Changes to a nanobody against a Planctomycetia recombinase

A phenylalanine on a helix is the most distinctive residue of this site on a recombinase from Planctomycetia. Around it, helices and a short strand mix aliphatic side chains with charged ones. The binder is a 122-residue nanobody, numbered sequentially rather than by an antibody scheme. All structures and shifts in binding described here come from computation, not experiment.

Target sequence, possibly a single domain: MSLKVVLTHLAEYDLMNAGDWYQERAGGGFKFASRVREALEQVGAMPEIHPVVHADVRRGRIRGYPYLFYYRVRTDRVEVIAILHGRRSDDAWEARL

Starting nanobody, the first lead: QVQLQESGGGSVQPGGSLTLSCAASGYSFWMMTFGWFRQAPGKENEGVAAINGFWEETTYADSVKGRFTISRDNAKDTVYLRMNSLKPEDTAIYYCASRRGVNEVGEPYEYWGQGTQVTVSS

Computed backbone of the complex, before any changes:
């Protein structure tokens, strides 16, 4: 049984910004988006596949890209709170909690 | 800013087919949700079909399900509505619209084309 995956407004913004950056480079935004979708579908199917890194927040990696995503498992959904370049400090997503 | 231009409208006999195109310009096409809407004379605007850019999910109004197909061509920044088995009640001005966001519960559609007329009559 899989959980619905929902992005917060800030996570949507993260995705659009990262994807726009890749899209401006030979149309790479679609490939980036497909890898993010792949990662999010996986955590929808297996919400606890990635370890907790802080409180109830779990962290996964976008395959083939230097981006990490952060999510929480709720009763009825997976909530993605951030999608950020791996060089970003933990402050960037922790402030969203 | 996003601009949308519809084309492909026209007149056909009942049972005929048409394909509408919506050419999009502006940033973030790869992520946008697109919808086709229609307005018949004296009627409210109604949603016909939508395609989510991120999840790649499609939805249809019950009145067109099985007859209409929405699709997108990311290389051409174009969304299509293939309409088969057309009926007189499909006569309307068809509008392409778009919104940002990836969640299924979405923002209102922000960007609208000028519309293209579809007329189905014998």
């Amino acid at each position: 049984m899989s959980l619905k995956v929902v992005l917060t407004h800030l996570a949507e913004y993260d995705l659009m910004n990262a994807g726009d950056w890749y899209q401006e480079r030979a149309g790479g935004g679609f490939k980036f988006a497909s890898r993010v979708r792949e990662a999010l579908e996986q955590v929808g199917a297996m919400p606890e596949i990635h370890p907790v890194v802080h409180a109830d927040v779990r962290r996964g990696r976008i395959r083939g890209y230097p981006y990490l995503f952060y999510y929480r498992v709720r009763t009825d959904r997976v909530e993605v709170i951030a999608i950020l370049h791996g060089r970003r400090s933990d402050d960037a997503w922790e402030a969203r909690l | 800013q996003v601009q949308l231009q519809e084309s492909g409208g026209g007149s056909v006999q009942p049972g005929g087919s048409l394909t509408l195109s919506c050419a999009a310009s502006g940033y973030s096409f790869w992520m946008m949700t697109f919808g086709w809407f229609r307005q018949a004379p004296g009627k409210e605007n109604e949603g016909v079909a939508a395609i989510n850019g991120f999840w790649e999910e499609t939805t249809y109004a019950d009145s067109v399900k099985g007859r209409f197909t929405i699709s997108r061509d990311n290389a051409k920044d174009t969304v299509y509505l293939r309409m088969n088995s057309l009926k007189p009640e499909d006569t309307a001005i068809y509008y392409c619209a778009s919104r940002r966001g990836v969640n299924e519960v979405g923002e209102p559609y922000e960007y609208w084309g000028q519309g293209t007329q579809v007329t189905v009559s014998s």

The first round combines W30S in CDR1 with F54H in CDR2. Binder W30 lies against target M16, G19, Q23, G29, F30 and A33 and hydrogen-bonds to D20, while binder F54 rests among target L15, A33, V36, R37 and L40. The pair is predicted to diminish binding sharply, and no reliable binding mode emerges. More polar side chains probably cannot cover these largely hydrophobic patches.

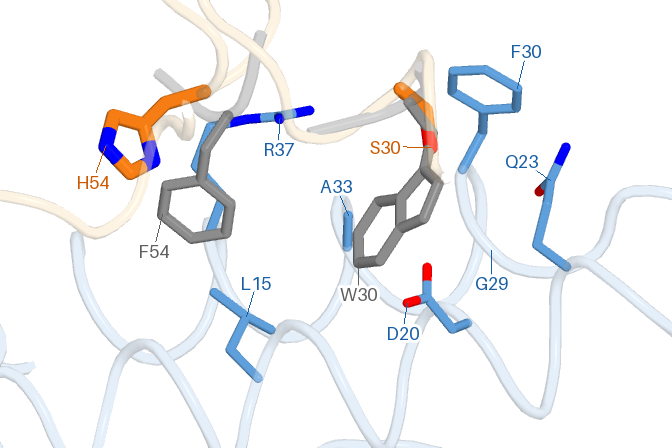
W30S and F54H, overlaid on the earlier pose near target L15, F30, A33 and R37, with old side chains gray, new ones orange and target residues blue. Dashes in these pictures mark polar contacts in a single prediction; the text counts only contacts that most of the models share.

Round 2 tries S28R and V102H. Binder S28 hydrogen-bonds to target D20, and V102, in CDR3, touches target L7 and E12. The variant is a poorer predicted binder. R28 forms a salt bridge with D20 and H102 still meets L7 and E12, but binder W30 and N103 lose hydrogen bonds, suggesting that the larger residues disturb their neighbors.

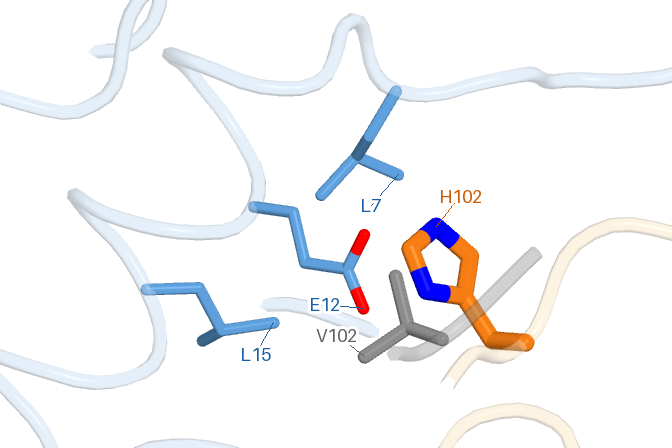
V102H beside target L7, E12 and L15.

Round 3 pairs F54L with V102N, replacing the ring beside target L15 and the valine beside target L7. The calculation disfavors it. L54 no longer reaches target A33, V36 or L40, and N102 keeps only its backbone hydrogen bond to target E12. Lost nonpolar contact at either position could be responsible.

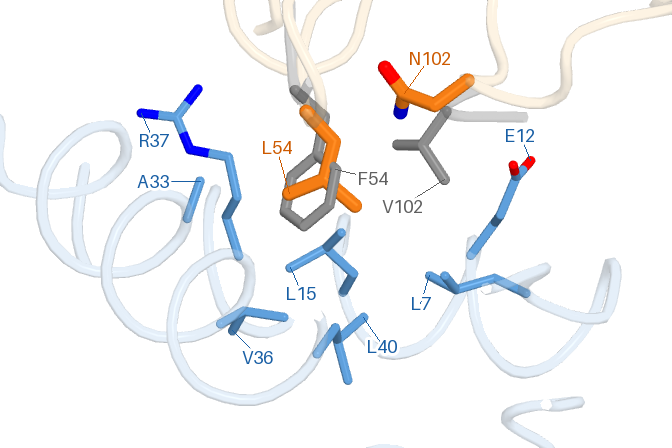
F54L and V102N with target L7, E12, L15, V36 and L40.

Round 4 makes R100G and N103S in CDR3. Binder R100 touches target M16, and N103 hydrogen-bonds to target E12 and the backbone of L7. These changes are predicted to destabilize the complex severely, leaving its arrangement uncertain. Serine may be too short to bridge strand and helix, though the glycine could also contribute.

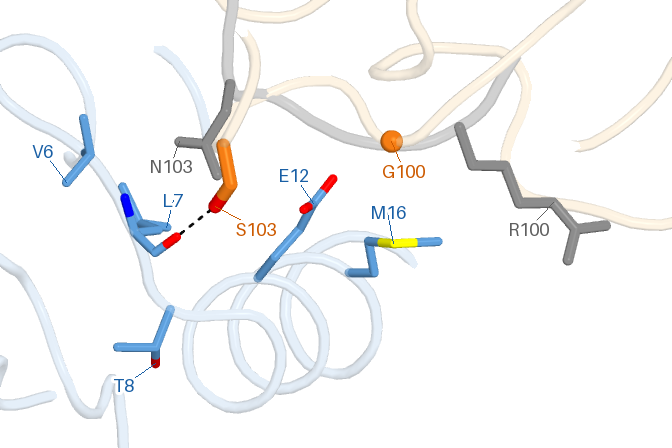
R100G and N103S near target L7, E12 and M16.

Round 5 introduces F29I and E57D. Binder F29 leans on target F30, whereas E57 has no lasting contact. The pair is predicted to boost binding and becomes the current lead. Neither new residue engages the target consistently, and although binder N103 now touches target V6, the contacts do not clearly explain the gain.

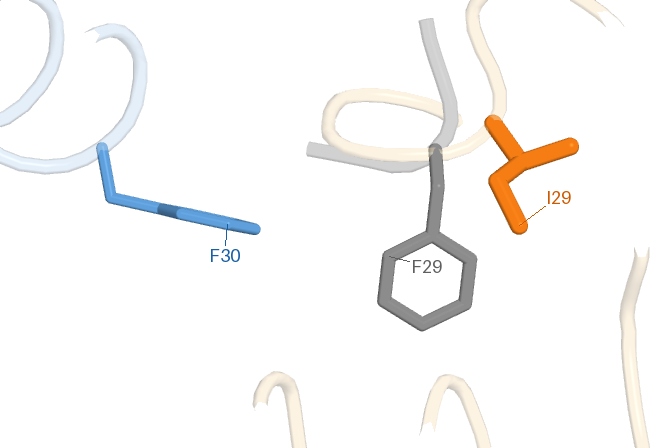
F29I next to target F30.

Round 6 combines R100V, G101E and N103Y. Binder R100 and G101 graze target M16 and E12 respectively, while N103 links target V6, L7 and E12. The variant is a much poorer predicted binder, with no dependable placement. A new carboxylate may repel E12, and tyrosine is unlikely to reproduce the hydrogen bonds of the compact asparagine.

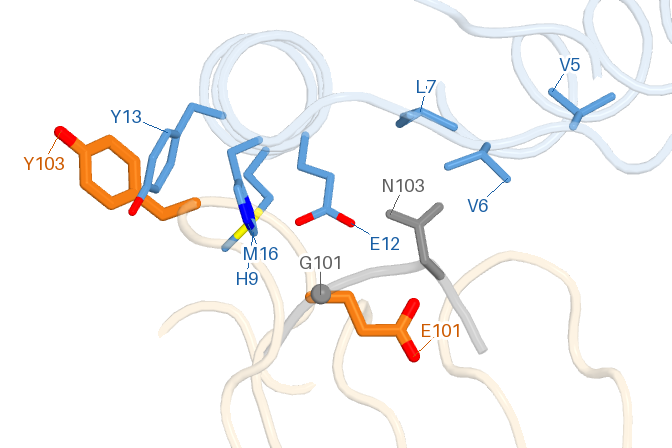
G101E and N103Y, overlaid on the earlier pose near target V6, L7 and E12.

Round 7 tests F54M, in the hydrophobic patch around target L15, and G101S, at the glycine skirting target E12. The calculation strongly disfavors the pair. S101 gains a hydrogen bond to E12, but M54 gives up target L15, A33 and L40. A flexible chain seems to fill this patch less well than a flat ring.

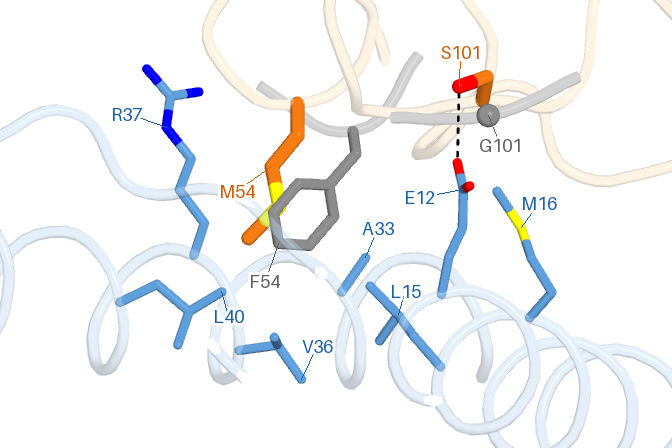
F54M and G101S with target E12, L15, V36 and R37.

Round 8 brings together S28A, F54L and N103S, at residues that contact target D20, the L15 patch, and the stretch from V6 to E12 respectively. It is predicted to diminish binding greatly. A28 only brushes D20, L54 retains just L15 and its backbone bond to target R37, and S103 keeps only its backbone bond to E12. The penalty probably reflects losses in several places.

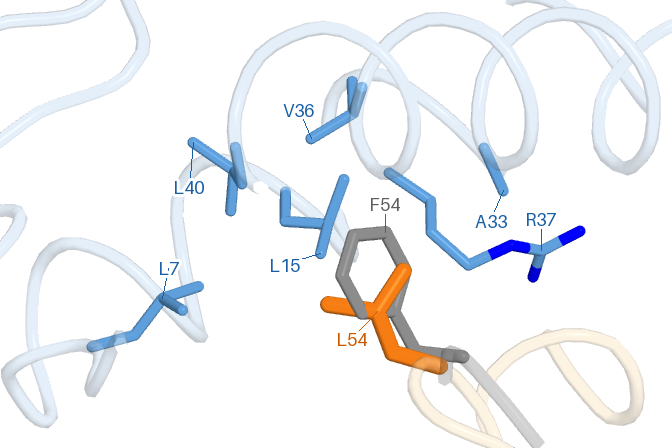
F54L among target L15, A33, V36, R37 and L40.

Round 9 makes F54I and E107H, replacing the same ring and a CDR3 glutamate that just reaches target H9. The result is a far poorer predicted binder. H107 stays peripheral, while I54 holds target L15 and the backbone bond to R37 but misses A33, V36 and L40. Hydrophobicity alone appears insufficient at position 54.

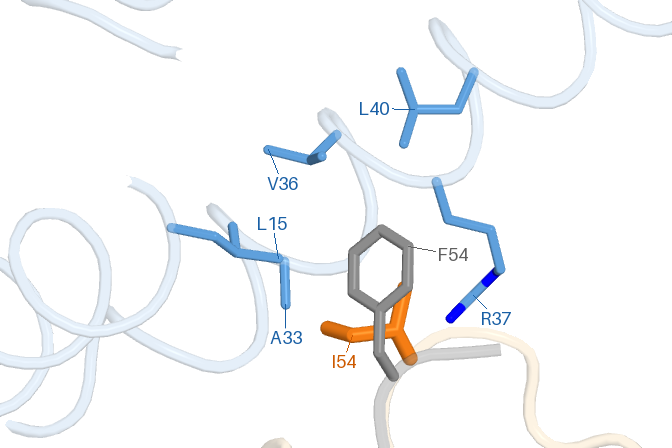
F54I facing target L15, A33, V36 and L40.

Round 10 pairs S28R with N103G, replacing hydrogen-bond partners of target D20 and of target L7 and E12. The changes are predicted to destabilize the complex. R28 forms a salt bridge with D20 and a hydrogen bond to target N17, but G103 merely grazes E12. The added polar contacts apparently do not offset the missing asparagine.

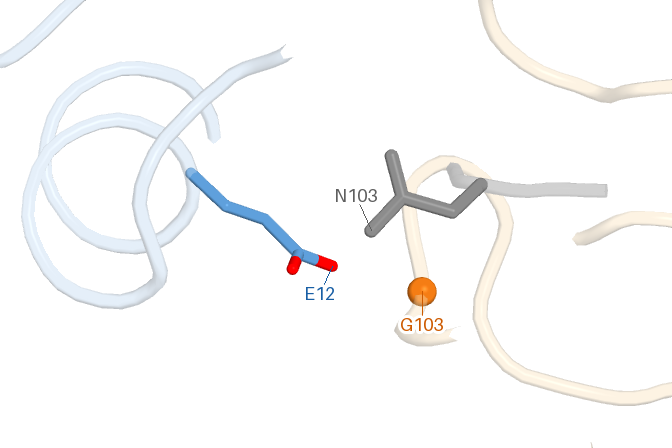
N103G near target E12, with the old binder overlaid on the new pose.

Round 11 tries G53L and E104D. Binder G53 has no persistent contact, and E104 forms a salt bridge with target K4. The calculation favors this variant, which becomes the current lead. L53 lightly touches target F30, D104 loses the salt bridge, and binder S28 adds a backbone hydrogen bond to target D20. A slight reseating of the loops may help, and the K4 bridge appears dispensable.

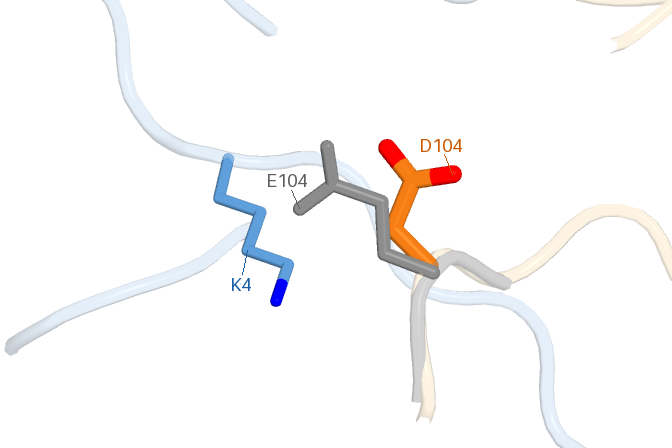
E104D beside target K4.

Round 12 makes G101L and V102Y, where the glycine skims target E12 and the valine meets target L7 and E12. The pair is predicted to destabilize the complex substantially. L101 takes over the L7 contact, Y102 shifts toward target H9, and binder N103 loses both target V6 and its bond to the L7 backbone. The added bulk probably pushes the loop out of register.

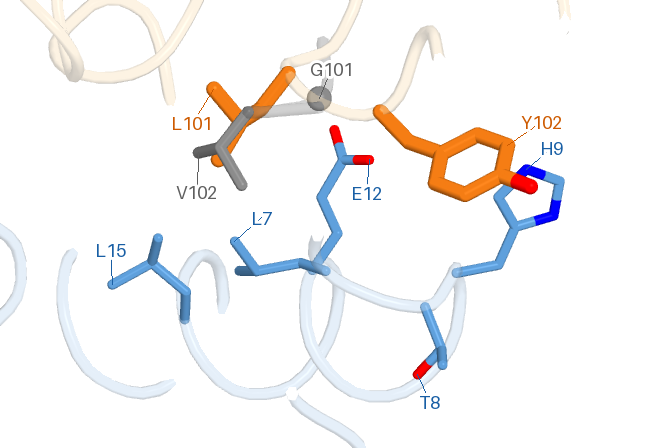
G101L and V102Y near target L7, H9 and E12, with the old binder overlaid on the new pose.

Round 13 combines W30T, W55I and E56Y. Binder W30 covers the surface from target L15 to A33, W55 contacts target V5, R37 and L40, and E56 forms a salt bridge with R37. The calculation heavily disfavors the variant and cannot place it with confidence. Removing both indoles and the charge pair plausibly strips away too much interface.

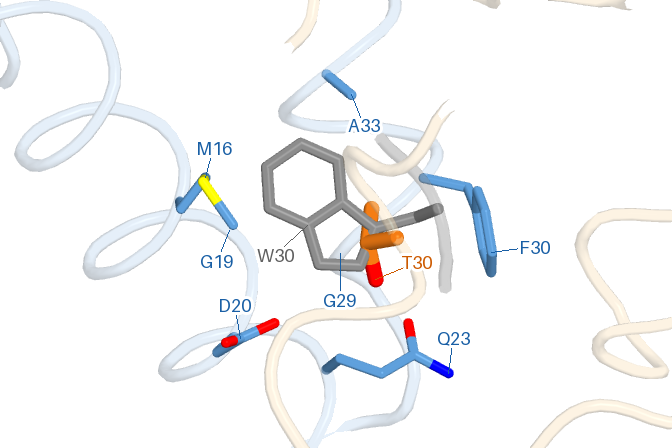
W30T with target M16, G19, D20, F30 and A33.

Round 14 tests S28A, W30F and R100G. Binder S28 and W30 both hydrogen-bond to target D20, and R100 has only marginal contact with target M16. The variant is a better predicted binder and becomes the current lead. A28 touches M16 and keeps the backbone bond to D20, binder F30 lies over target M16, G19, D20, G29, F30 and A33, and G100 makes no regular contact. The smaller ring may fit more closely over the target's glycines, though no change can be credited alone. Since S28A and R100G are tolerated here, their partners in rounds 4 and 8 look the likelier causes of those losses.

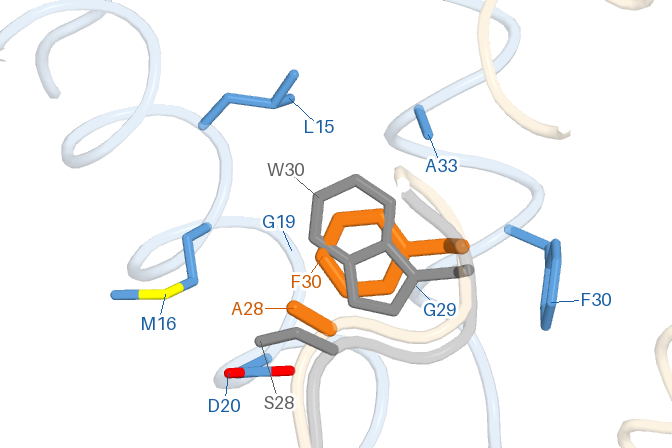
S28A and W30F against target M16, G19, D20, G29 and F30.

Round 15 makes the reversions I29F and F30W together with W55F. Binder I29 brushes target F30, binder F30 covers the surface around target G19, and W55 contacts target V5, R37, L40 and E41. The set is predicted to diminish binding steeply. F29 and W30 both meet the target, but binder A28 loses its contacts and F55 only skims the surface. The smaller ring at 55 and a displaced CDR1 may both contribute.

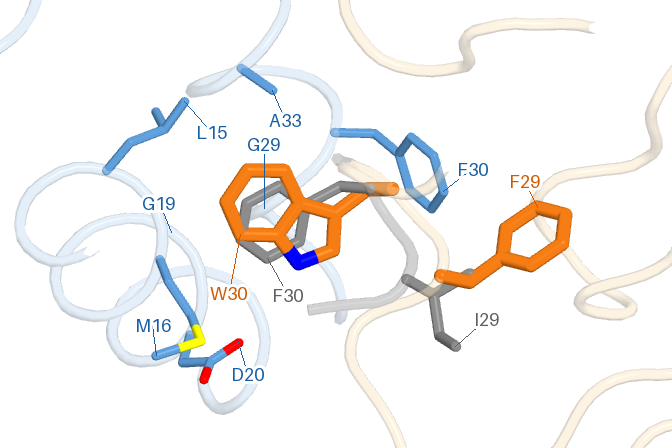
I29F and F30W near target M16, G19, F30 and A33.

Round 16 pairs Y27F with N103Q. Binder Y27 lightly touches target D20, while N103 sits against target V6 and L7 and hydrogen-bonds to L7 and E12. The variant is a poorer predicted binder. F27 gains contact with target M16 and D20. Q103 still hydrogen-bonds to L7 and E12 but loses the close packing and its backbone bond to E12, so one extra methylene may be too much.

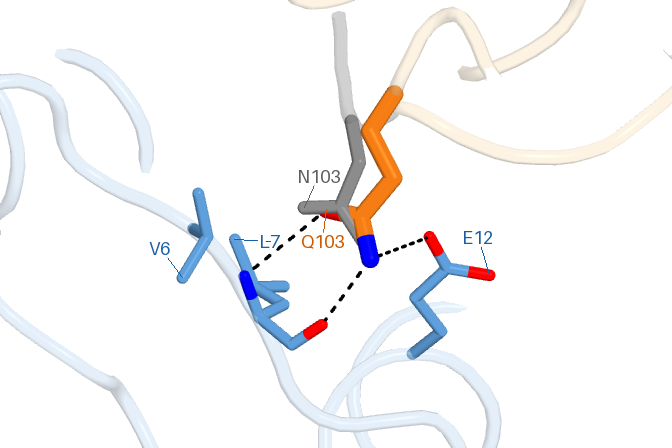
N103Q beside target V6, L7 and E12.

The best design is the round 14 lead, carrying S28A, F29I, W30F, G53L, E57D, R100G and E104D. It is a far better predicted binder than the start, with a confidently modelled interface.

Final sequence: QVQLQESGGGSVQPGGSLTLSCAASGYAIFMMTFGWFRQAPGKENEGVAAINLFWEDTTYADSVKGRFTISRDNAKDTVYLRMNSLKPEDTAIYYCASRGGVNDVGEPYEYWGQGTQVTVSS

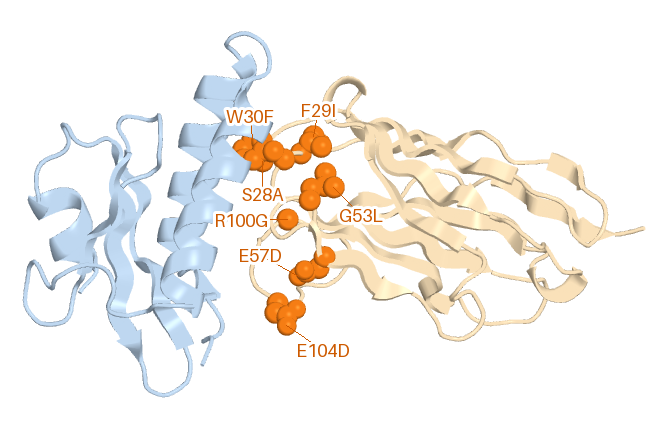
The whole final complex, with the target pale blue, the binder pale orange and side chains that differ from the start as orange spheres.

For this target, the predictions favor aromatic cover of the helices and a compact CDR3 against the strand. Binder position 30 suits a ring, with phenylalanine in the best design, over target M16, G19, F30 and A33. Position 54 suits phenylalanine spanning target L15, A33, V36, R37 and L40, alongside tryptophan at 55 and a glutamate at 56 that pairs with target R37. In CDR3, the preferred run is G101, V102 and N103, with the valine against target L7 and the asparagine bridging the L7 backbone and E12. Binder A28, M31, L53 and framework N74 add supporting contacts.

Although changes were only tried in combination, the calculations argue against small polar residues at 30, aliphatic residues or histidine at 54, smaller side chains at 55, added bulk at 101 or 102, and replacing N103. Extra salt bridges or hydrogen bonds are not predicted to make up for losses in this core.